# Substitutions in a minibinder against a pentatricopeptide repeat protein

The target was a pentatricopeptide repeat-containing protein from Escallonia rubra, possibly a single domain of it. Its binding site was largely helical, mixing hydrophobic side chains with charged ones.

Target sequence: MSCGFNGLGLMSVMKRQKQQVDKSSSFEQVHAKFIKTGRIRDPLSAAELLRFFGLYHRNLRYACHIFDQMDPPNCRSWNTIIRALSESDDQNDDDPFQALVLFRLMLVDELVEPNRFTFPSVLKACAQTGRVEEGKQVHGMVVKIGLEDDEFVLSNLVRMYVMCGAMEYAHVLFNSNKVNVERKTQMGGTVLWNVMVDGFVRKRISDWQGNGLMKCRREVC

Starting minibinder, 67 residues: MPTLEDLEDYLINGDPSVFDPSDPSKRPPEENYPKTPEELDAIEDQAEYLIYLAAFLYRLAEEEAAA

Backbone model:
Amino acid sequence: MSCGFNGLGLMSVMKRQKQQVDKSSSFEQVHAKFIKTGRIRDPLSAAELLRFFGLYHRNLRYACHIFDQMDPPNCRSWNTIIRALSESDDQNDDDPFQALVLFRLMLVDELVEPNRFTFPSVLKACAQTGRVEEGKQVHGMVVKIGLEDDEFVLSNLVRMYVMCGAMEYAHVLFNSNKVNVERKTQMGGTVLWNVMVDGFVRKRISDWQGNGLMKCRREVC
Amino acid sequence: MPTLEDLEDYLINGDPSVFDPSDPSKRPPEENYPKTPEELDAIEDQAEYLIYLAAFLYRLAEEEAAA
Repeated sequence: MSCGFNGLGLMSVMKRQKQQVDKSSSFEQVHAKFIKTGRIRDPLSAAELLRFFGLYHRNLRYACHIFDQMDPPNCRSWNTIIRALSESDDQNDDDPFQALVLFRLMLVDELVEPNRFTFPSVLKACAQTGRVEEGKQVHGMVVKIGLEDDEFVLSNLVRMYVMCGAMEYAHVLFNSNKVNVERKTQMGGTVLWNVMVDGFVRKRISDWQGNGLMKCRREVC
Repeated sequence: MPTLEDLEDYLINGDPSVFDPSDPSKRPPEENYPKTPEELDAIEDQAEYLIYLAAFLYRLAEEEAAA
């Protein structure tokens, strides 16, 4: 099944954000002043506002508008807007899909390369949308770049597979890196273990330990 | 006082060790905050502007949440 992001994801996000302009907020005045004075063109000022609106205040409309005005956005700006969309609190499925669209545009743009801070948010969006095949493609990129030992990337890969119901992939990945953790570090395994335990307790352990119905339902995901 | 390099470390590289405006203990004293957007915009030094831009925004968000 093809992705529903037909190359209009960023434009759609911007159009929706435009239509829902916040008319009563003191932040509208600050944002308008930022544009009027031309500070939106200063890369550090824009990065600061992008982080504030995207990650702290959670005004995705302003965050997307600031991002669109960056020419060009740096890697951290891409990571910030992708993270803001993947961490959206509302139940709108469009935001995680828009994070995946932006990641694809980042790859097509080729001016910046994904790094260890890019993949956790992309994998979270894959988990939220259930797009395990996109998650597998991201997993391949992680391996190609040599980031499979990175604690945050690894925990988000495992979490993505758990949330998509691909427990076999999660289990294989956990066991392979449990051996590496025993060899290299004491702290990195705690985060990974917590992700696996949470996944098994919430979604899978009763099925795997119970009546044998567990695999029929989750292997379709 | 954070330098421009400290701000770049945070804003570009994600290093919160010196500058982190989400942590109230790392913000400047509130008595020094610009009171209006015009006062904020009048700051010409880039590092000073960025420090007080963050301080102004986080204070405003916290006031909004308390209301």

Every structure and binding effect described here was computed, not measured. Each candidate was built from the baseline, the best design up to that point, and compared with it.

## D41H

The predicted outcome for D41H was a large loss. In the binder's second helix, D41 had rested against target K33 and T37 and held target R39 through a salt bridge and a backbone hydrogen bond. The histidine variant had no reliable bound pose. Losing the negative charge may have contributed, at least in this starting design.

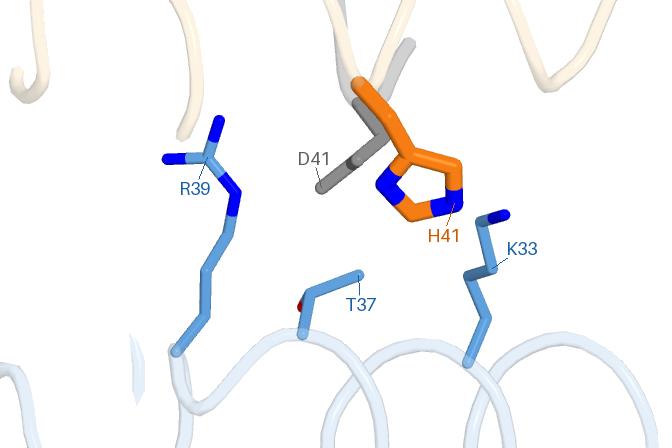
D41H overlaid on the earlier pose near target K33, T37 and R39, with the old side chain gray, the new one orange and target residues blue. The close-ups each come from a single predicted structure, whose polar contacts are dashed; the discussion ignores those that don't recur across predictions.

## Y49G

The Y49G variant was modelled as a far weaker binder and could not be placed with confidence. Y49, in the binder's third helix, had lain against target R39. Glycine removed that surface and tends to loosen helices, either of which could explain the loss.

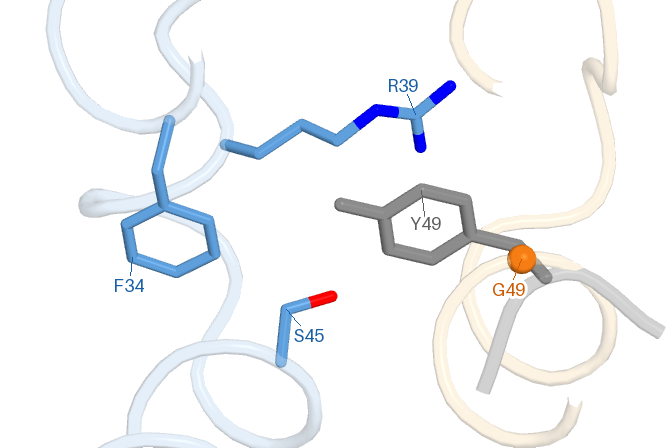
Y49G overlaid on the earlier pose, with target F34, R39 and S45.

## L53I + A54V

Together, L53I + A54V hurt predicted binding badly. In the third helix, binder L53 had contacted target E48 and L49, while binder A54 met E48 through packing and a backbone hydrogen bond. No dependable pose remained. Both new side chains branch close to the backbone, which may have suited this helix poorly, but their effects were not separated.

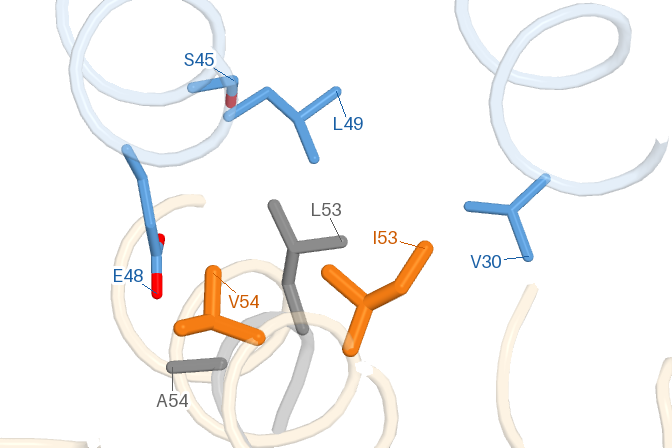
L53I + A54V overlaid on the earlier pose, with target V30, S45, E48 and L49.

## Q46R

With Q46R in place, the binder outperformed the baseline in the predictions. Q46, in the third helix, had hydrogen-bonded to target D42. Arginine formed a salt bridge with that aspartate and also leaned on target L44. Its charge and reach apparently outweighed what was lost at target E48: packing from binder L50 and the backbone hydrogen bond from binder A54. Q46R was carried forward.

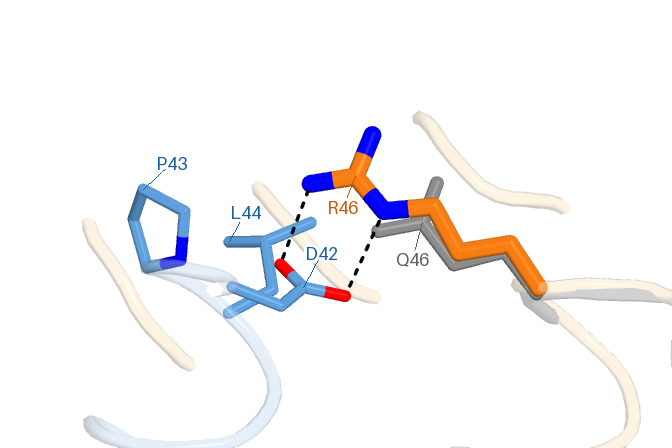
Q46R with target D42, P43 and L44.

## Y58F

The Y58F variant was expected to bind more tightly than the baseline. Both rings at this third-helix position sat against target F52 and Y56, so the contacts did not explain the gain. Possibly an aromatic patch was better served without a hydroxyl, which is costly to shield from water. Y58F joined the baseline.

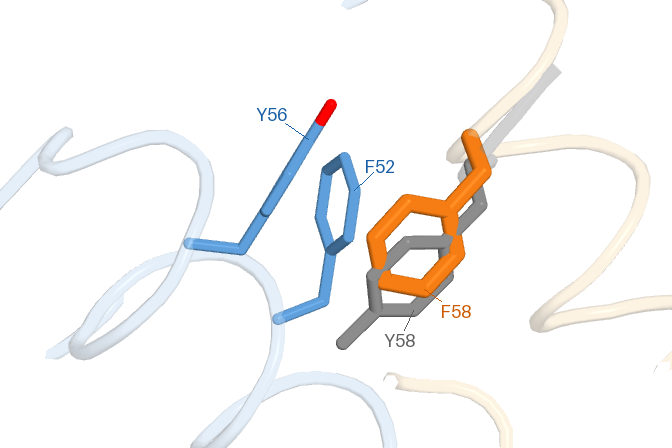
Y58F with target F52 and Y56.

## F19Y + D41H

For F19Y + D41H, the computed outcome was a gain. F19, in a binder loop, had only grazed target E48, whereas tyrosine packed against it and added a hydrogen bond. Binder H41 gave up the salt bridge to target R39 but kept the backbone hydrogen bond. It also hydrogen-bonded to the backbone of target V30 and nestled against target K33 and F34. Elsewhere, binder L11 lost its backbone hydrogen bond to target R76, and binder P37 and L53 slipped off target K33 and E48, respectively.

D41H alone had fared badly in the starting design, so its effect seemed to depend on context, whether F19Y or the substitutions already adopted. Neither member of the pair could be credited alone, and both were carried forward.

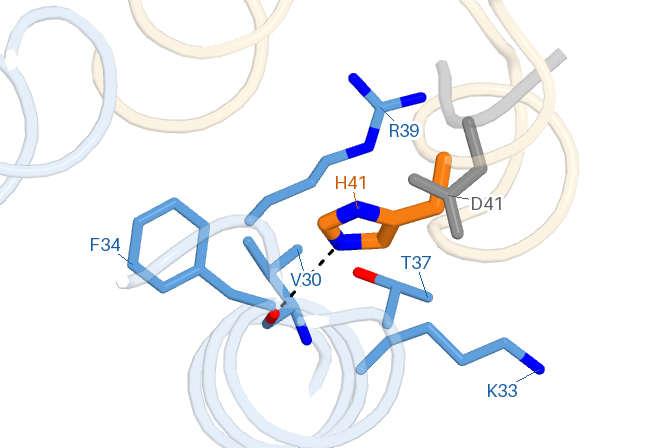
D41H with target V30, K33, F34, T37 and R39.

## L11Y

Built on that new baseline, L11Y was predicted to be the weaker binder. L11, in the first helix, had fitted against target L44, A47 and E48. Tyrosine kept A47 and E48 but traded L44 for target R51. Binder L53 and A54 regained contacts with E48, yet binder Y19 lost its hydrogen bond there and binder R46 left L44. The larger ring seemed to unsettle its neighbors, and leucine stayed.

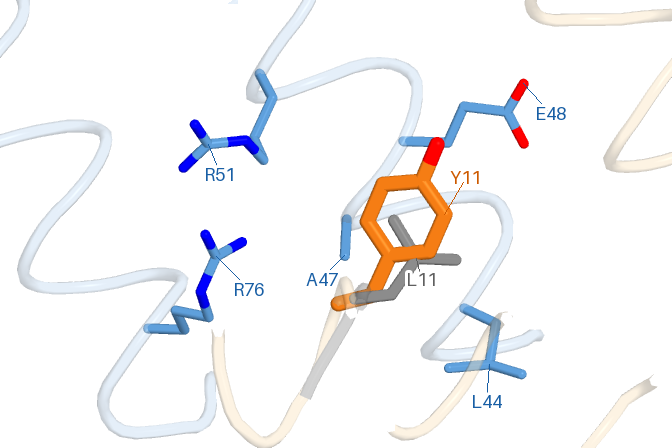
L11Y with target L44, A47, E48, R51 and R76.

## R46D + A54F

R46D + A54F sharply reduced predicted binding and left the pose uncertain. Aspartate replaced the binder arginine that had paired with target D42 and touched target L44, presumably setting like charges against each other. Phenylalanine added bulk where the small binder A54 had met target E48. Either could have been responsible.

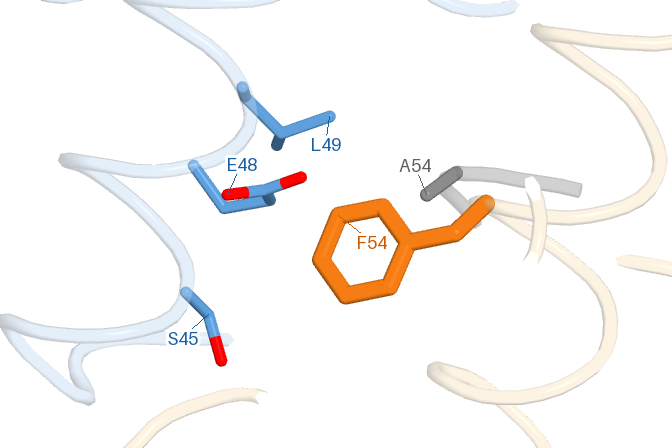
A54F with target S45, E48 and L49.

## I43T + L53M

Carrying I43T + L53M, the binder fell far below the baseline in the modelling, with no trustworthy pose. Binder loop residue I43 had made a backbone hydrogen bond to target R39, and binder L53 had rested on target L49. Threonine might have reshaped the loop, or flexible methionine might have fitted less snugly than leucine.

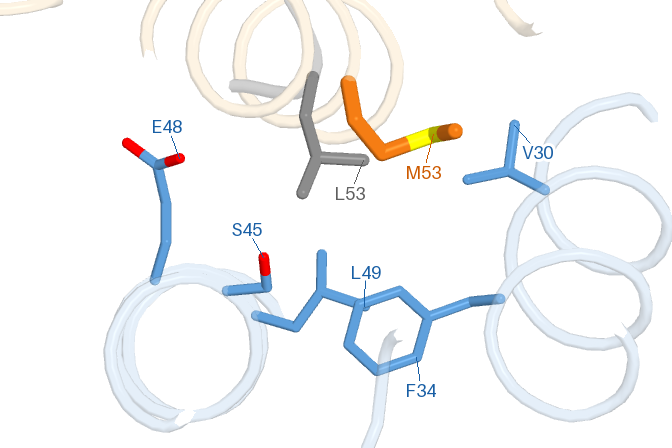
L53M overlaid on the earlier pose, with target V30, F34, S45, E48 and L49.

## L40H

The L40H variant was expected to bind far less tightly, and its placement was unreliable. L40, in the second helix, had only brushed target V30, too little contact to explain the loss. The leucine may have supported the binder's own fold.

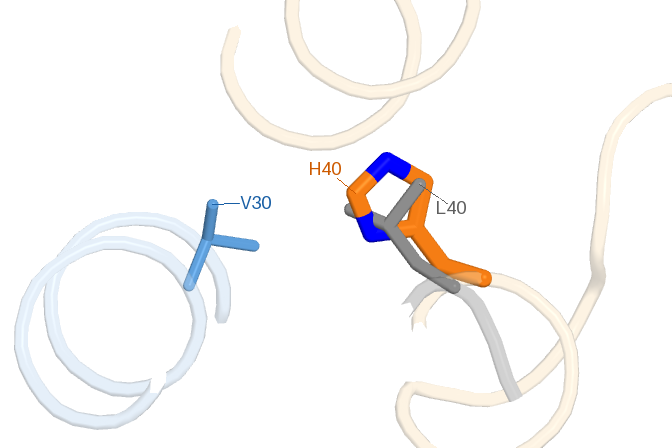
L40H overlaid on the earlier pose, with target V30.

## Y10E + F56E

The modelled result of Y10E + F56E was a large loss, without a convincing pose. Y10, in the first helix, had hydrogen-bonded to target R51 and, through a backbone bond, to target R76. Binder F56, in the third helix, had covered target V30. Glutamate might seem suited to the arginines, but the pair removed both rings and put a charge beside a hydrophobic valine. Which change mattered more was unresolved.

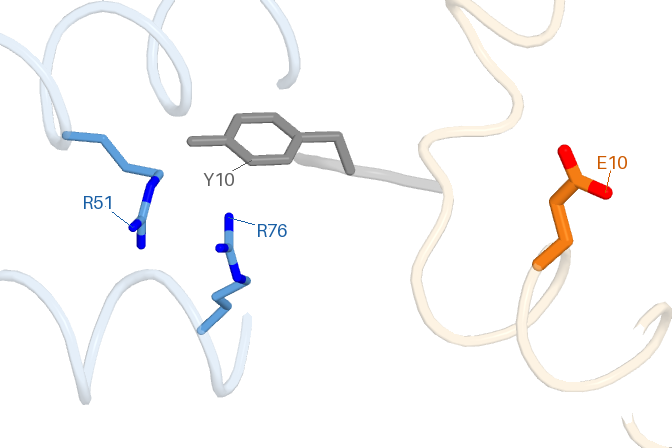
Y10E overlaid on the earlier pose, with target R51 and R76.

## Y19R

The Y19R variant came out as a much weaker binder in the predictions. Arginine in the binder's loop formed a salt bridge with target E48, replacing tyrosine's hydrogen bond and packing. Binder E64 gained contact with target F27, while binder R46 lost target L44. An ion pair evidently could not replace the ring's fit, perhaps because the longer side chain was more mobile.

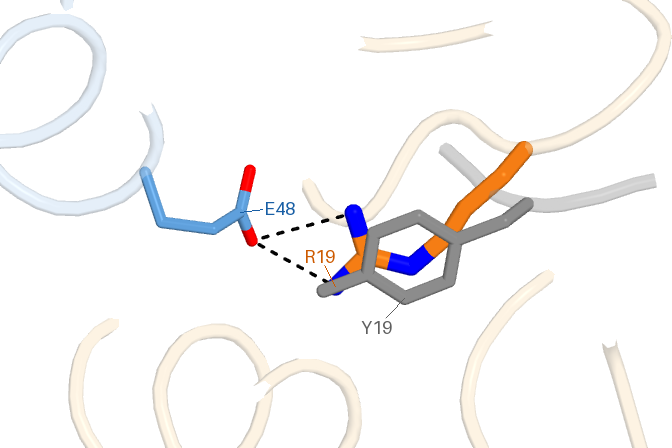
Y19R with target E48.

## Y49R + E62I

Y49R + E62I severely hurt computed binding, and no clear pose emerged. Binder Y49 had lain against target R39, so arginine there risked repulsion. Binder E62, farther along the third helix, had no consistent target contact. As with Y49G, losing the ring was a plausible cause, though E62I could not be excluded.

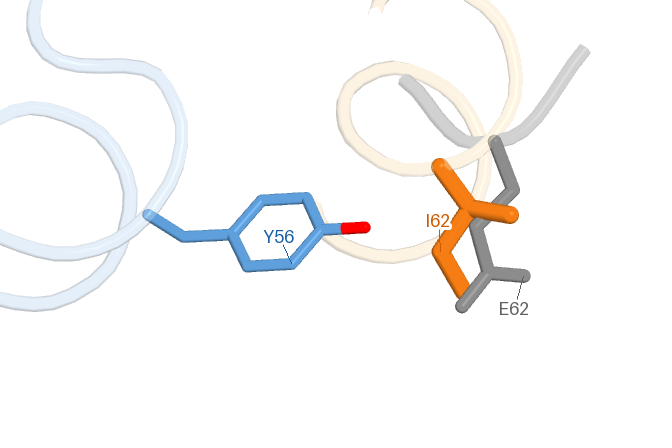
E62I overlaid on the earlier pose, with target Y56.

## E64S

With E64S, the binder roughly matched the baseline's predicted binding. E64, near the end of the third helix, had by now only skimmed target F27 and H57, and serine skimmed F27 alone. The position seemed to contribute little, and the baseline was unchanged.

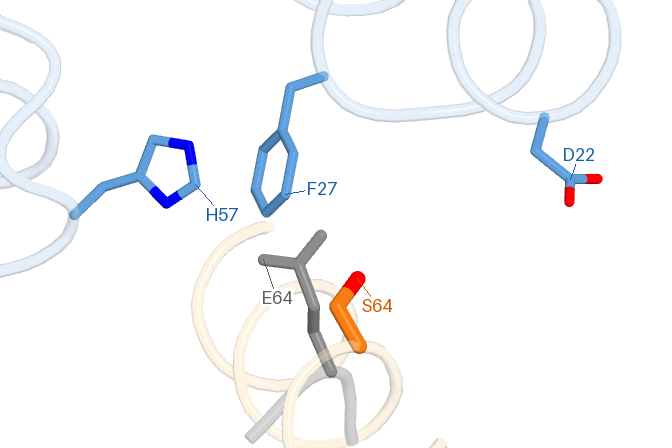
E64S with target D22, F27 and H57.

## L50Y

The L50Y variant was expected to bind much less tightly and gave no credible pose. L50, in the third helix, had sat against target L44 and S45. The space probably could not accommodate tyrosine's long, rigid ring.

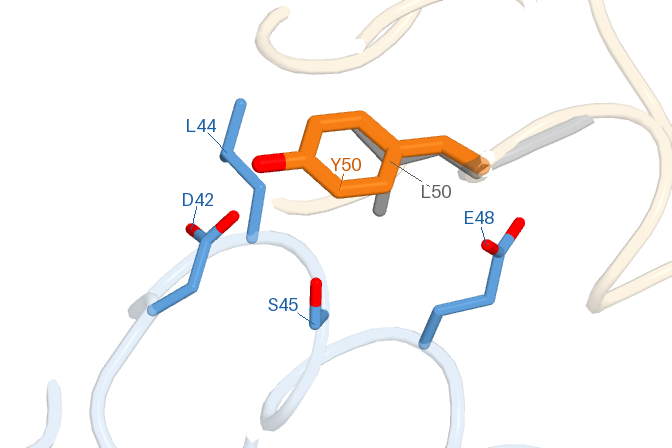
L50Y overlaid on the earlier pose, with target D42, L44, S45 and E48.

## L11A

For L11A, the predicted outcome was a loss. Where leucine had packed against target L44, A47 and E48, alanine made only glancing contact with target L44, A47, N74 and R76. Binder Y10 gained packing on target R51, but binder I12 lost L44. Taken with L11Y, this suggested that the position needed a mid-sized hydrophobic side chain.

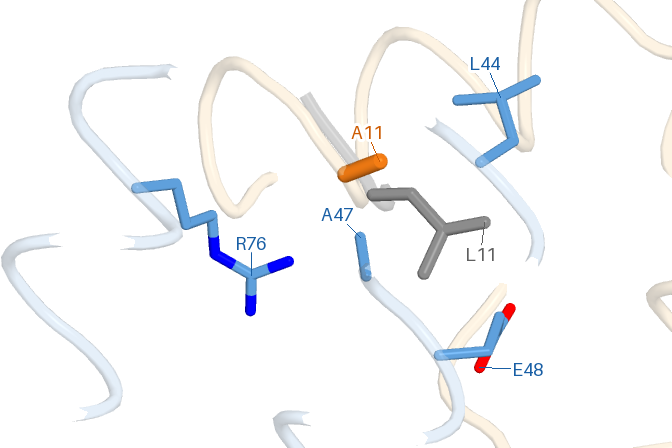
L11A with target L44, A47, E48 and R76.

## P37N + L50H

The P37N + L50H variant was computed to be a far weaker binder. In the second helix, N37 kept proline's contacts with target Q29 and V30 and added a hydrogen bond to the Q29 backbone. Binder H50 kept target L44, left target S45, and both touched and hydrogen-bonded to target E48. Binder L11 regained its backbone bond to target R76.

However, binder H41 lost its hydrogen bond to V30, and binder R46 lost L44. The new polar contacts apparently did not repay the disturbed fit, though neither substitution could be singled out.

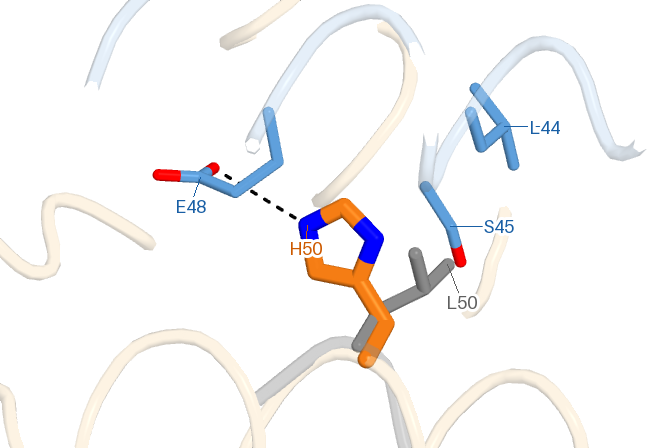
L50H with target L44, S45 and E48.

## L40F + R46Q

L40F + R46Q greatly weakened predicted binding. Binder F40 lost leucine's faint contact with target V30, and binder Q46 reverted to a hydrogen bond with target D42, giving up the salt bridge and target L44. Binder L11 recovered its backbone bond to target R76, but binder P37 came off V30 and binder H41 lost its hydrogen bonds to V30 and target R39. Undoing Q46R probably cost something, while the nearby disruption hinted that L40F did too.

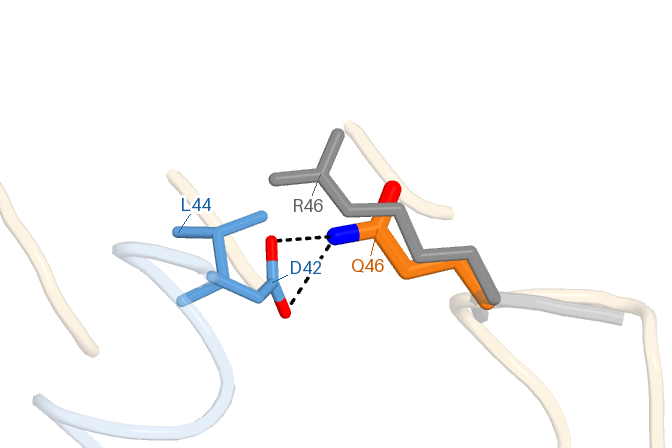
R46Q with target D42 and L44.

## The resulting design

The best design carried F19Y + D41H + Q46R + Y58F. Its interface was modelled with confidence, and its predicted binding was far better than that of the start.

Final sequence: MPTLEDLEDYLINGDPSVYDPSDPSKRPPEENYPKTPEELHAIEDRAEYLIYLAAFLFRLAEEEAAA

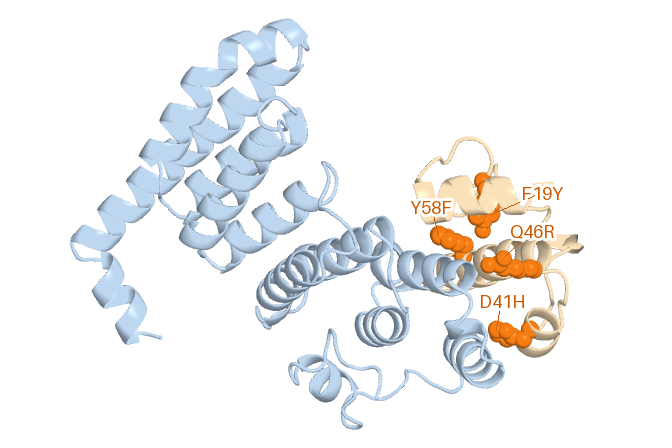
The whole final complex, with the target pale blue, the binder pale orange and side chains that differ from the start shown as orange spheres.

## What this target wants

The predictions favored a largely hydrophobic third helix on the binder. L50 met target L44 and S45, L53 met target L49, the small A54 met target E48, and F56 met target V30. Binder L57, L60 and A61, never varied, extended this surface over target F27 and F52. In the first helix, leucine at binder position 11 was preferred to both larger and smaller replacements.

Around that surface, the predictions favored arginine at binder position 46 facing target D42, phenylalanine at 58 against target F52 and Y56, and tyrosine at 49 against target R39. Binder Y19 at target E48 and H41 at target V30, K33 and F34 were favored as a pair. Binder Y10 supplied hydrogen bonds to target R51 and R76, while position 64 tolerated serine.

The predictions argued against adding bulk at binder position 50, replacing L40 despite its slight contact, or exchanging well-seated rings for charged side chains. A new hydrogen bond or salt bridge did not ensure better predicted binding when neighboring contacts were lost.